# Fitting a nanobody to a charged and nonpolar surface

An arginine beside an aspartate, an exposed tyrosine and a patch of valines pose a mixed chemical problem: a binder must cover nonpolar surface while satisfying the charges it takes out of water. This site belongs to a putative Se/S carrier protein-like domain-containing protein from Clostridia.

Target sequence: MDVRMITVSSQTIAIKAQRMLRKNGIRCKIVRPSPRQTPHGCGFGLQVDVYSVAAAMDFLEAADIPFGDVVG

Starting nanobody: EVQLQASGGGFVQPGGSLRLSCAASGADIDDGDMGWFRQAPGKEREFVSAIMGPNPNLHYYADSVKGRFTISRDNSKNTVYLQMNSLRAEDTATYYCAWRSGDSDPITYDYWGQGTQVTVSS

In silico complex, binder last:
């Protein structure tokens, strides 16, 4: 099964995002990106099923929750 | 114990239709997510479709099946269906249903049916 990671800049944002996505029926897991996945060596990720990435991004945008690149 | 029984497979001509069923016992299917996956011989298992239990408006399709397959759920029968129309030879595979409860490990489908064979051939 394929997953993707939506990057976010802080743990506070990751927790807010995970709570909002769960309420909307999207499964996600908070993870730390590897150094190769983030050139700056910091940040957090929201791991989601590959098929739910587009919906997850739509919910994050609607909630004004900032996110970075999708990696994976 | 959660058990899933997939059925409805068979032989069909290209352009034909089949409806797959996945009957669940041991859990209410609307408490979690139900997915359909398929595997052809010598290939990796691939995602086909999913319906999210807590938000039934969330349903997903692989690009290869969009417009041809429809997932639906009947909670009174604790059963998920996959209506497959306009079938093609490349749809030939064993189709598996899978369920996950929405526990704190959010990504893993925990329960799998034994599968039902779909063969599309002239």
């Amino acid at each position: 099964m394929d997953v993707r990671m939506i990057t976010v800049s802080s743990q506070t944002i990751a927790i807010k995002a995970q709570r909002m996505l769960r309420k909307n029926g999207i499964r996600c897991k908070i993870v730390r990106p590897s150094p190769r996945q983030t050139p700056h060596g910091c940040g957090f990720g929201l791991q989601v099923d590959v098929y739910s990435v587009a919906a997850a991004m739509d919910f994050l945008e609607a909630a004004d929750i900032p996110f970075g690149d999708v990696v994976g | 114990e959660v058990q899933l029984q997939a059925s409805g497979g068979g032989f069909v001509q290209p352009g034909g239709s089949l409806r797959l069923s996945c009957a669940a016992s041991g859990a209410d299917i609307d408490d979690g997510d139900m997915g359909w996956f398929r595997q052809a011989p010598g290939k990796e298992r691939e995602f086909v479709s999913a319906i999210m239990g807590p938000n039934p408006n969330l349903h997903y399709y692989a690009d290869s099946v969009k417009g041809r397959f429809t997932i639906s759920r009947d909670n009174s029968k604790n059963t998920v269906y996959l209506q497959m129309n306009s079938l093609r030879a490349e749809d030939t595979a064993t189709y598996y249903c899978a369920w996950r409860s929405g526990d704190s490990d959010p990504i893993t489908y925990d329960y799998w049916g034994q599968g039902t064979q779909v063969t599309v051939s002239s």

Numbering runs sequentially along each chain, without an antibody scheme. All structures and binding effects here are computed predictions, not measurements.

At the start, binder D33 forms a salt bridge with target R27, and binder R100 forms one with target D49. Binder F47, A50, Y60, R100 and Y109 surround target Y51, while binder I107 covers target V3, R27, Q47 and V48. Each mutant is compared with the parent sequence, meaning the best design so far.

## CDR2 and the target's valine patch

Is P54->I, in CDR2, predicted to strengthen or weaken binding? Neither; predicted binding stays about the same. The proline grazes target R27, whereas isoleucine rests against target G25. Trading one small contact for another apparently gains little, and the parent sequence stands.

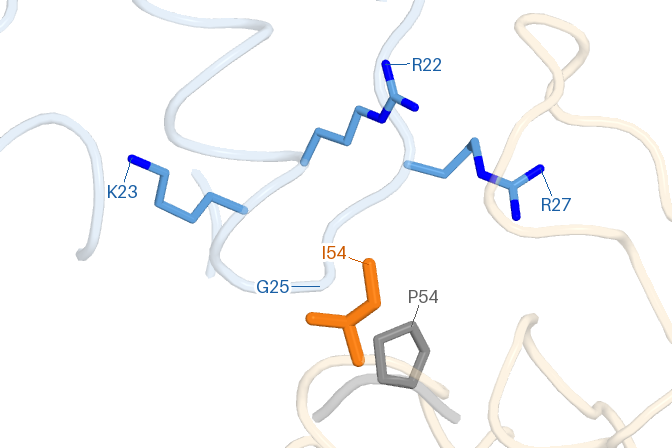
P54->I near target G25 and R27, with the old side chain gray, the new one orange and target residues blue. These views use one predicted model apiece and draw its polar contacts as dashes; only those that persist from model to model count as bonds in the text.

Is I107->L, in CDR3, affinity-enhancing, affinity-reducing or affinity-neutral in the model? Affinity-enhancing, so it is carried forward. Leucine keeps the contacts with target V3, R27, Q47 and V48 and also reaches K29. It is as large as isoleucine but branches farther from the backbone, which may fit this patch better.

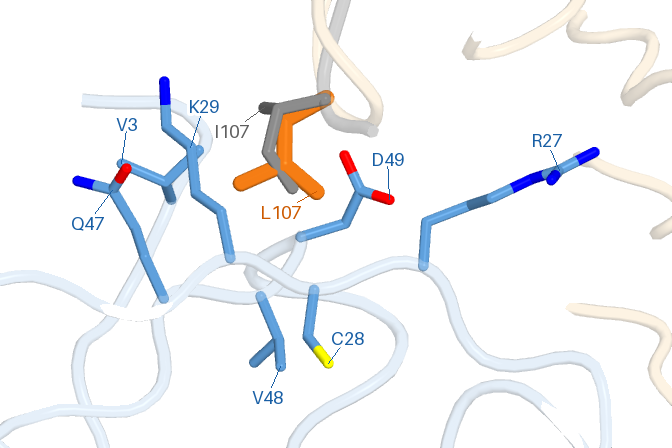
I107->L among target V3, R27, K29, Q47 and V48.

Do D30->S, P54->I and T108->P together raise predicted binding? They do, and all three join the parent sequence. Binder position 30, in CDR1, stays clear of the target, and position 54 touches target G25 before and after. In CDR3, the new P108 meets target M1, where threonine made no lasting contact.

Binder S104 also gains backbone hydrogen bonds to target R22 and C28. Binder D105 and P106 let go of target K29, and binder D33 stops leaning on target R27. Proline may help shape CDR3, but no single mutation can take the credit.

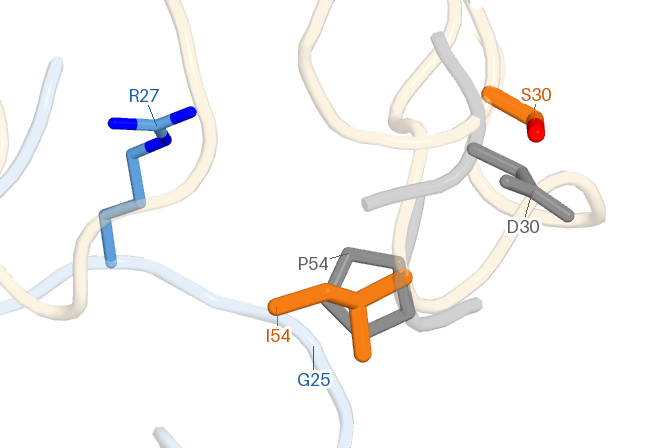
P54->I and D30->S, with target G25 and R27.

Is L58->V, in CDR2, expected to strengthen or weaken binding? To weaken it, so leucine stays. L58 brushes target N24, G25, I26 and F59, while the shorter valine reaches only N24 and G25. Binder G102 gains a backbone hydrogen bond to target R27, but binder M52, I54 and N55 lose their holds on target Y51, G25 and N24, respectively. Even a lightly touching side chain may help seat its loop.

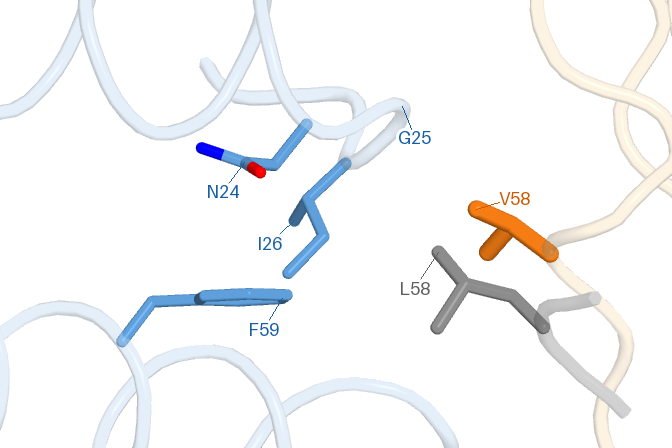
L58->V beside target N24, G25, I26 and F59.

## CDR3 and the target's R27 loop

How does the model categorise N55->L in CDR2 with R100->L and S104->D in CDR3? As strongly affinity-reducing, and the mutant is dropped. No reliable complex emerges, so only the old contacts can be read. Binder N55 hydrogen-bonds to the backbone of target N24, R100 engages target D49 and Y51, and S104 holds target R22 and C28. Leucine side chains can form neither hydrogen bonds nor salt bridges, a plausible cost, though the mutations are not separated.

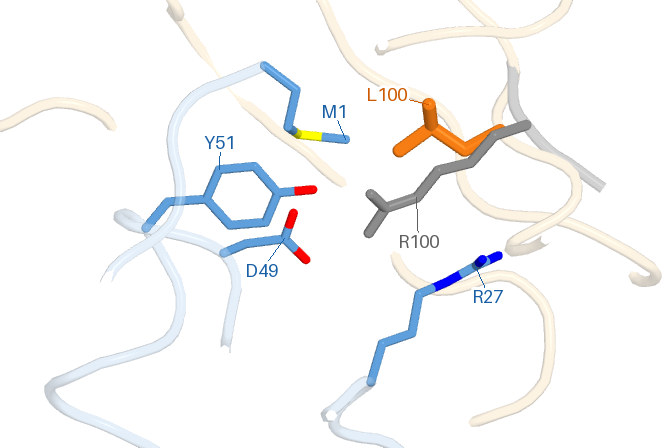
R100->L with target R27, D49 and Y51, the mutant laid onto the earlier pose.

Does G102->N, in CDR3, raise predicted binding? It does, and it enters the parent sequence. Glycine only skims target R27, while asparagine hydrogen-bonds to it. Binder D105 adds a salt bridge to that arginine and P106 a backbone hydrogen bond, as S104 releases target R22 and C28. Arginine offers several hydrogen-bond donors, so gathering oxygen atoms around it probably explains the gain.

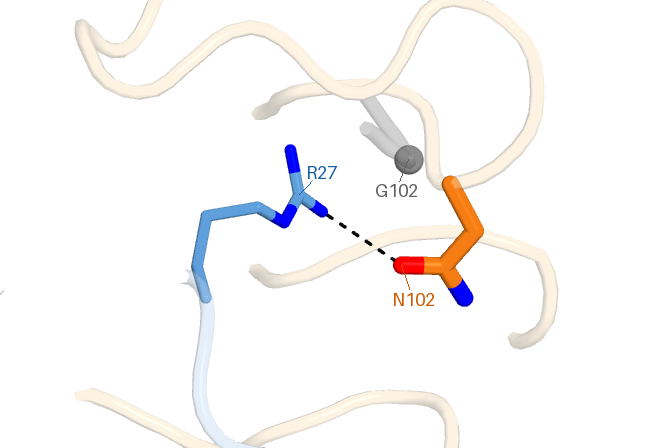
G102->N next to target R27.

Are R100->T, N102->T and P106->L, all in CDR3, predicted to strengthen or weaken binding? To weaken it greatly, and none is kept. The model cannot place this mutant with confidence. In the parent sequence, N102 and the P106 backbone hydrogen-bond to target R27, and R100 pairs with target D49. Threonine is too short and lacks the charge to replace R100, making that mutation one suspect among the three.

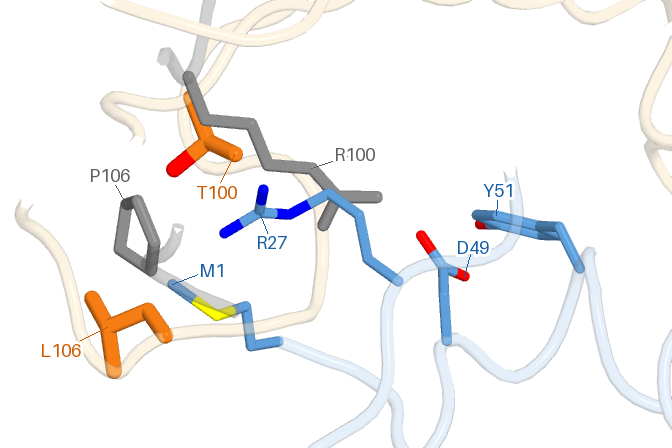
R100->T and P106->L near target R27, D49 and Y51.

In which predicted category does N55->S with P106->G and L107->Y fall? Strongly affinity-reducing; the parent sequence stands. The binding geometry is uncertain. Serine may fall short of the target N24 backbone, glycine may loosen the stretch of CDR3 that holds target R27, and tyrosine may crowd target V3 and V48. Any of these could contribute.

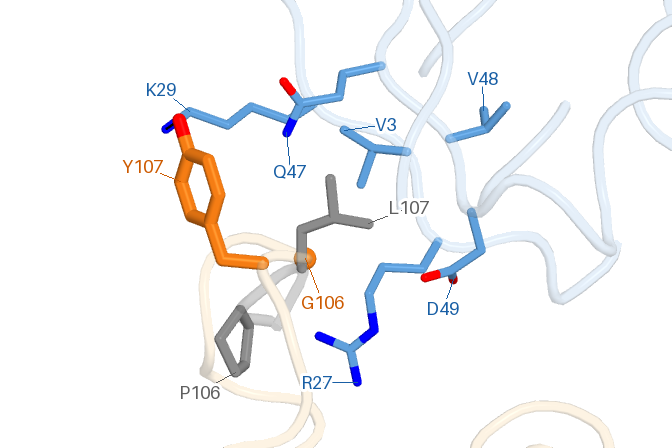
L107->Y and P106->G near target V3, R27, Q47 and V48.

Do D28->T in CDR1, M52->G in CDR2 and P106->S in CDR3 raise computed binding? They do, and all are carried forward. Binder position 28 has no stable contact either way, G52 gives up methionine's contact with target Y51, and S106 keeps the backbone hydrogen bond to target R27.

Binder S104 gains its own backbone bond to target R27, and D105 hydrogen-bonds to target Q18. Meanwhile binder N102 loses its bond to target R27, D105 no longer lies against that arginine, and Y60 leaves target A55. Removing proline may let CDR3 settle differently, but the balance of contacts does not clearly explain the gain.

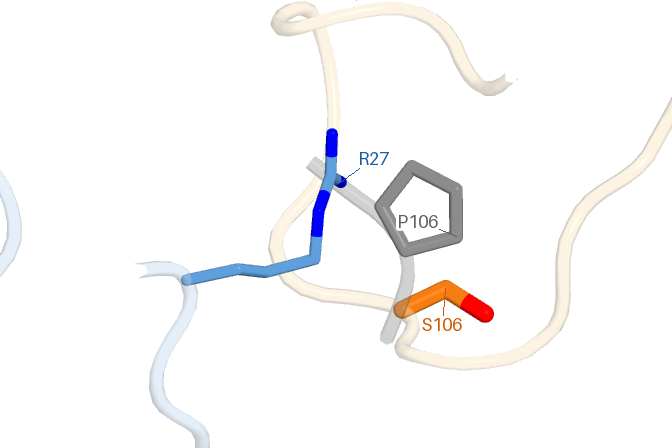
P106->S beside target R27.

## The target's Y51 face and neighbouring strands

Is the mutant with D33->G in CDR1, L58->V in CDR2 and Y109->K in CDR3 predicted to bind more strongly or more weakly? Much more weakly, so it is set aside. The nanobody docks differently. G33 trades the salt bridge with target R27 for a backbone hydrogen bond to target Y51, and V58 moves from target G25 to target M57 and D58. K109 has no consistent partner, whereas tyrosine engaged target M1 and Y51. Losing several anchors together probably releases the original pose.

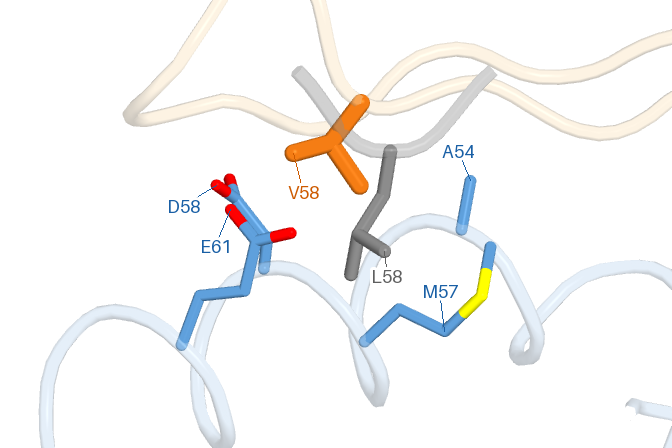
L58->V near target M57 and D58, the old binder laid onto the new pose.

What is the predicted category for L107->P alone? Strongly affinity-reducing, so leucine remains. Proline touches target V3 but not R27, Q47 or V48. Binder S106 and D105 lose their hydrogen bonds to target R27 and Q18, and binder L58 leaves target G25. Proline's short ring and constrained backbone likely both underfill the patch and distort CDR3.

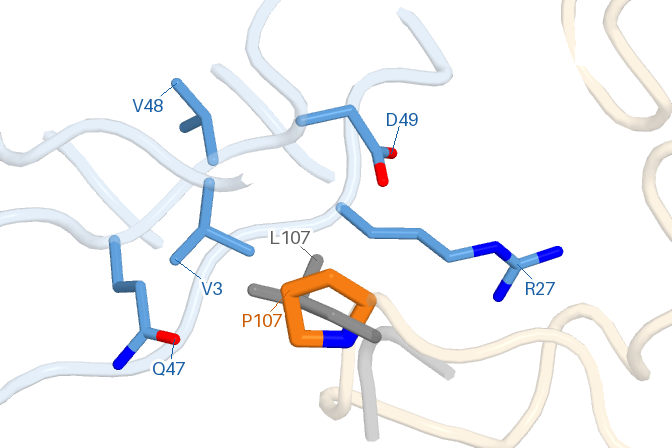
L107->P among target V3, R27, Q47 and V48.

Does D33->I with the CDR2 mutations A50->Y and L58->M raise expected binding? It doesn't; it lowers it sharply, and the mutant is discarded. No dependable pose is found. Isoleucine cannot replace the salt bridge to target R27, tyrosine may be too bulky where alanine meets target Y51, and methionine alters the contact with target G25. Their shares of the loss are unknown.

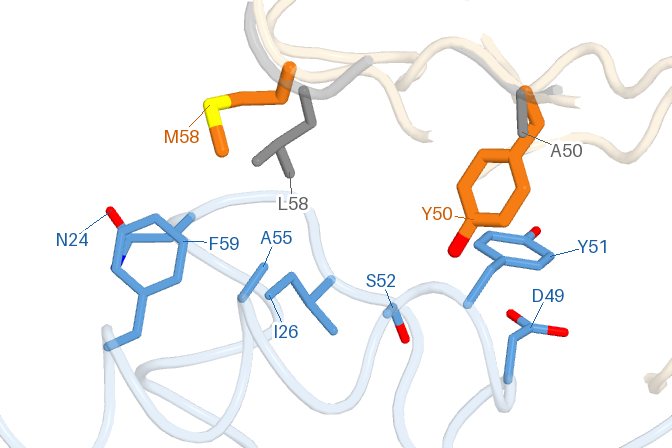
L58->M and A50->Y near target N24, Y51 and F59, the mutant laid onto the earlier pose.

Are G52->Y, S101->G and L107->P predicted to strengthen or weaken binding? To weaken it severely, leaving the parent sequence unchanged. The complex cannot be modelled confidently. In the parent sequence, G52 is free of the target, and S101 in CDR3 makes a backbone hydrogen bond to target R27. L107->P is damaging alone in the model, so this says little about the other two mutations.

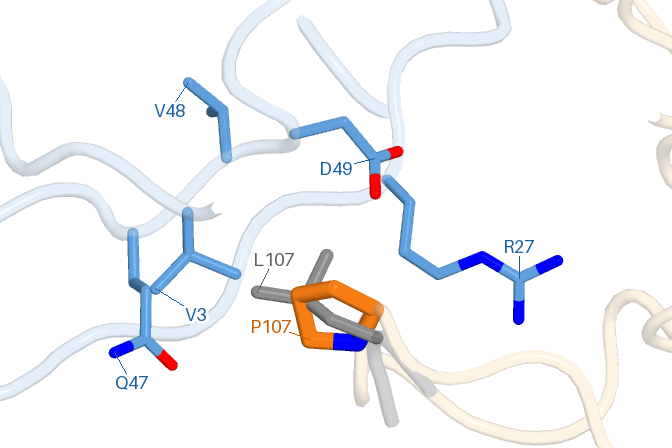
L107->P with target V3, R27, V48 and D49.

How is L58->R with the CDR3 mutations S101->R and D105->L categorised by the prediction? As strongly affinity-reducing, and it is not retained. In a different pose, R58 leaves target G25 to touch target M57 and pair with target E61. R101 loses the backbone bond to target R27. L105 just grazes target G25, where aspartate held target Q18 and R22. Adding positive charge and removing an acid probably suits this arginine-rich site poorly.

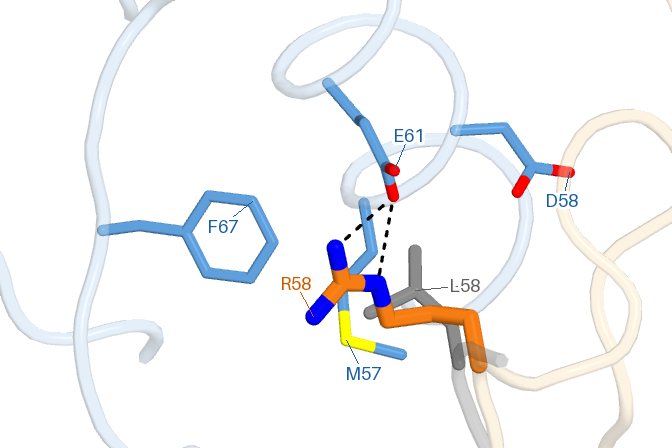
L58->R near target M57 and E61, the old binder laid onto the new pose.

Do D33->E, N55->H and L107->F raise modelled binding? They don't; they lower it greatly, and all are dropped. E33 keeps the salt bridge to target R27 and bonds to target Y51, but approaches the like charge of target D49. H55 keeps the bond to target N24 and touches G25. F107 extends leucine's contacts to target C28, K29 and D49.

The pose shifts, bringing the binder framework against target D2 and V50. Binder L58, Y60 and D105 lose target G25, S52 and Q18, respectively. Larger side chains may add local contacts while displacing the rest.

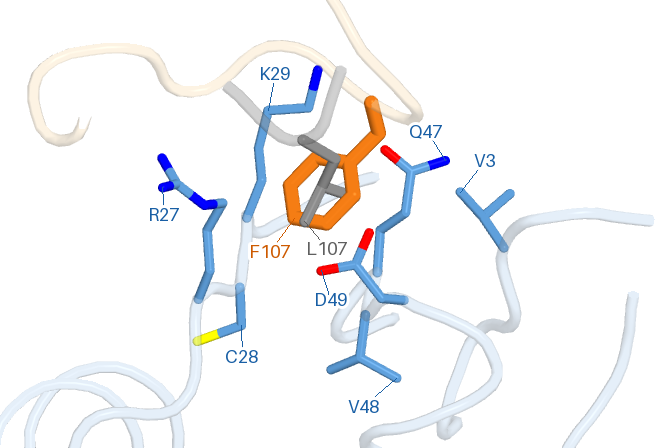
L107->F among target V3, R27, C28, K29, V48 and D49.

Are I29->V, D103->R and L107->P expected to strengthen or weaken binding? To weaken it markedly, so the parent sequence stays. The model finds no trustworthy placement. Neither binder I29 in CDR1 nor D103 in CDR3 has a regular target partner beforehand. Losing leucine's fit against target V3, R27, Q47 and V48 could suffice, so the other mutations cannot be judged.

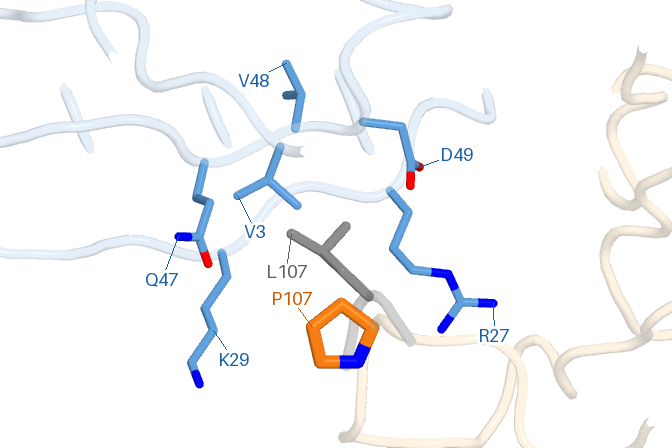
L107->P near target V3, R27, Q47 and V48, the mutant laid onto the earlier pose.

## What this target wants

The best design carries D28->T, D30->S, M52->G, P54->I, G102->N, P106->S, L107->L in place of the original isoleucine, and T108->P. It is predicted to bind far better than the start, with a confidently modelled interface.

Final nanobody: EVQLQASGGGFVQPGGSLRLSCAASGATISDGDMGWFRQAPGKEREFVSAIGGINPNLHYYADSVKGRFTISRDNSKNTVYLQMNSLRAEDTATYYCAWRSNDSDSLPYDYWGQGTQVTVSS

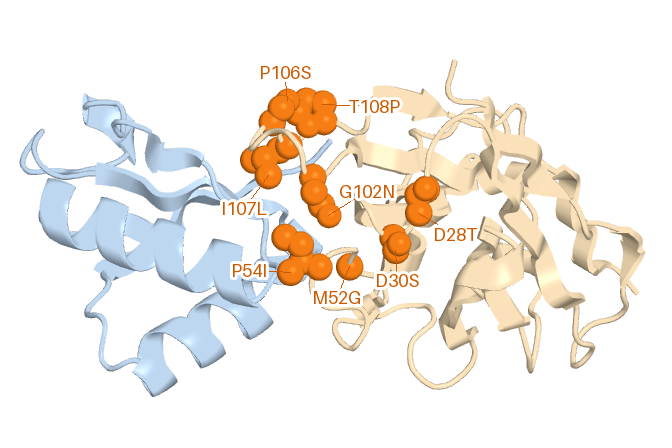
The whole final complex, with the target pale blue, the binder pale orange and the changed side chains as orange spheres.

The predictions favor surrounding target R27 with polar partners: an aspartate at binder position 33 and the backbone at 101, 104 and 106. Binder D105 suits target Q18 and R22. Binder R100 pairs with target D49 despite lying near the positive R27, and joins binder F47, the small A50, Y60 and Y109 around target Y51. Binder N55 supplies a hydrogen bond to the target N24 backbone.

Single mutations give the clearest preferences: leucine over isoleucine or proline at 107, leucine over valine at 58, and asparagine over glycine at 102, although its hydrogen bond does not persist.

The predictions argue against proline at 107 and against shortening L58. Less certainly, because these changes come in groups, they disfavor removing the charges at 33, 100 or 105 and placing aromatic bulk at 50 or 107.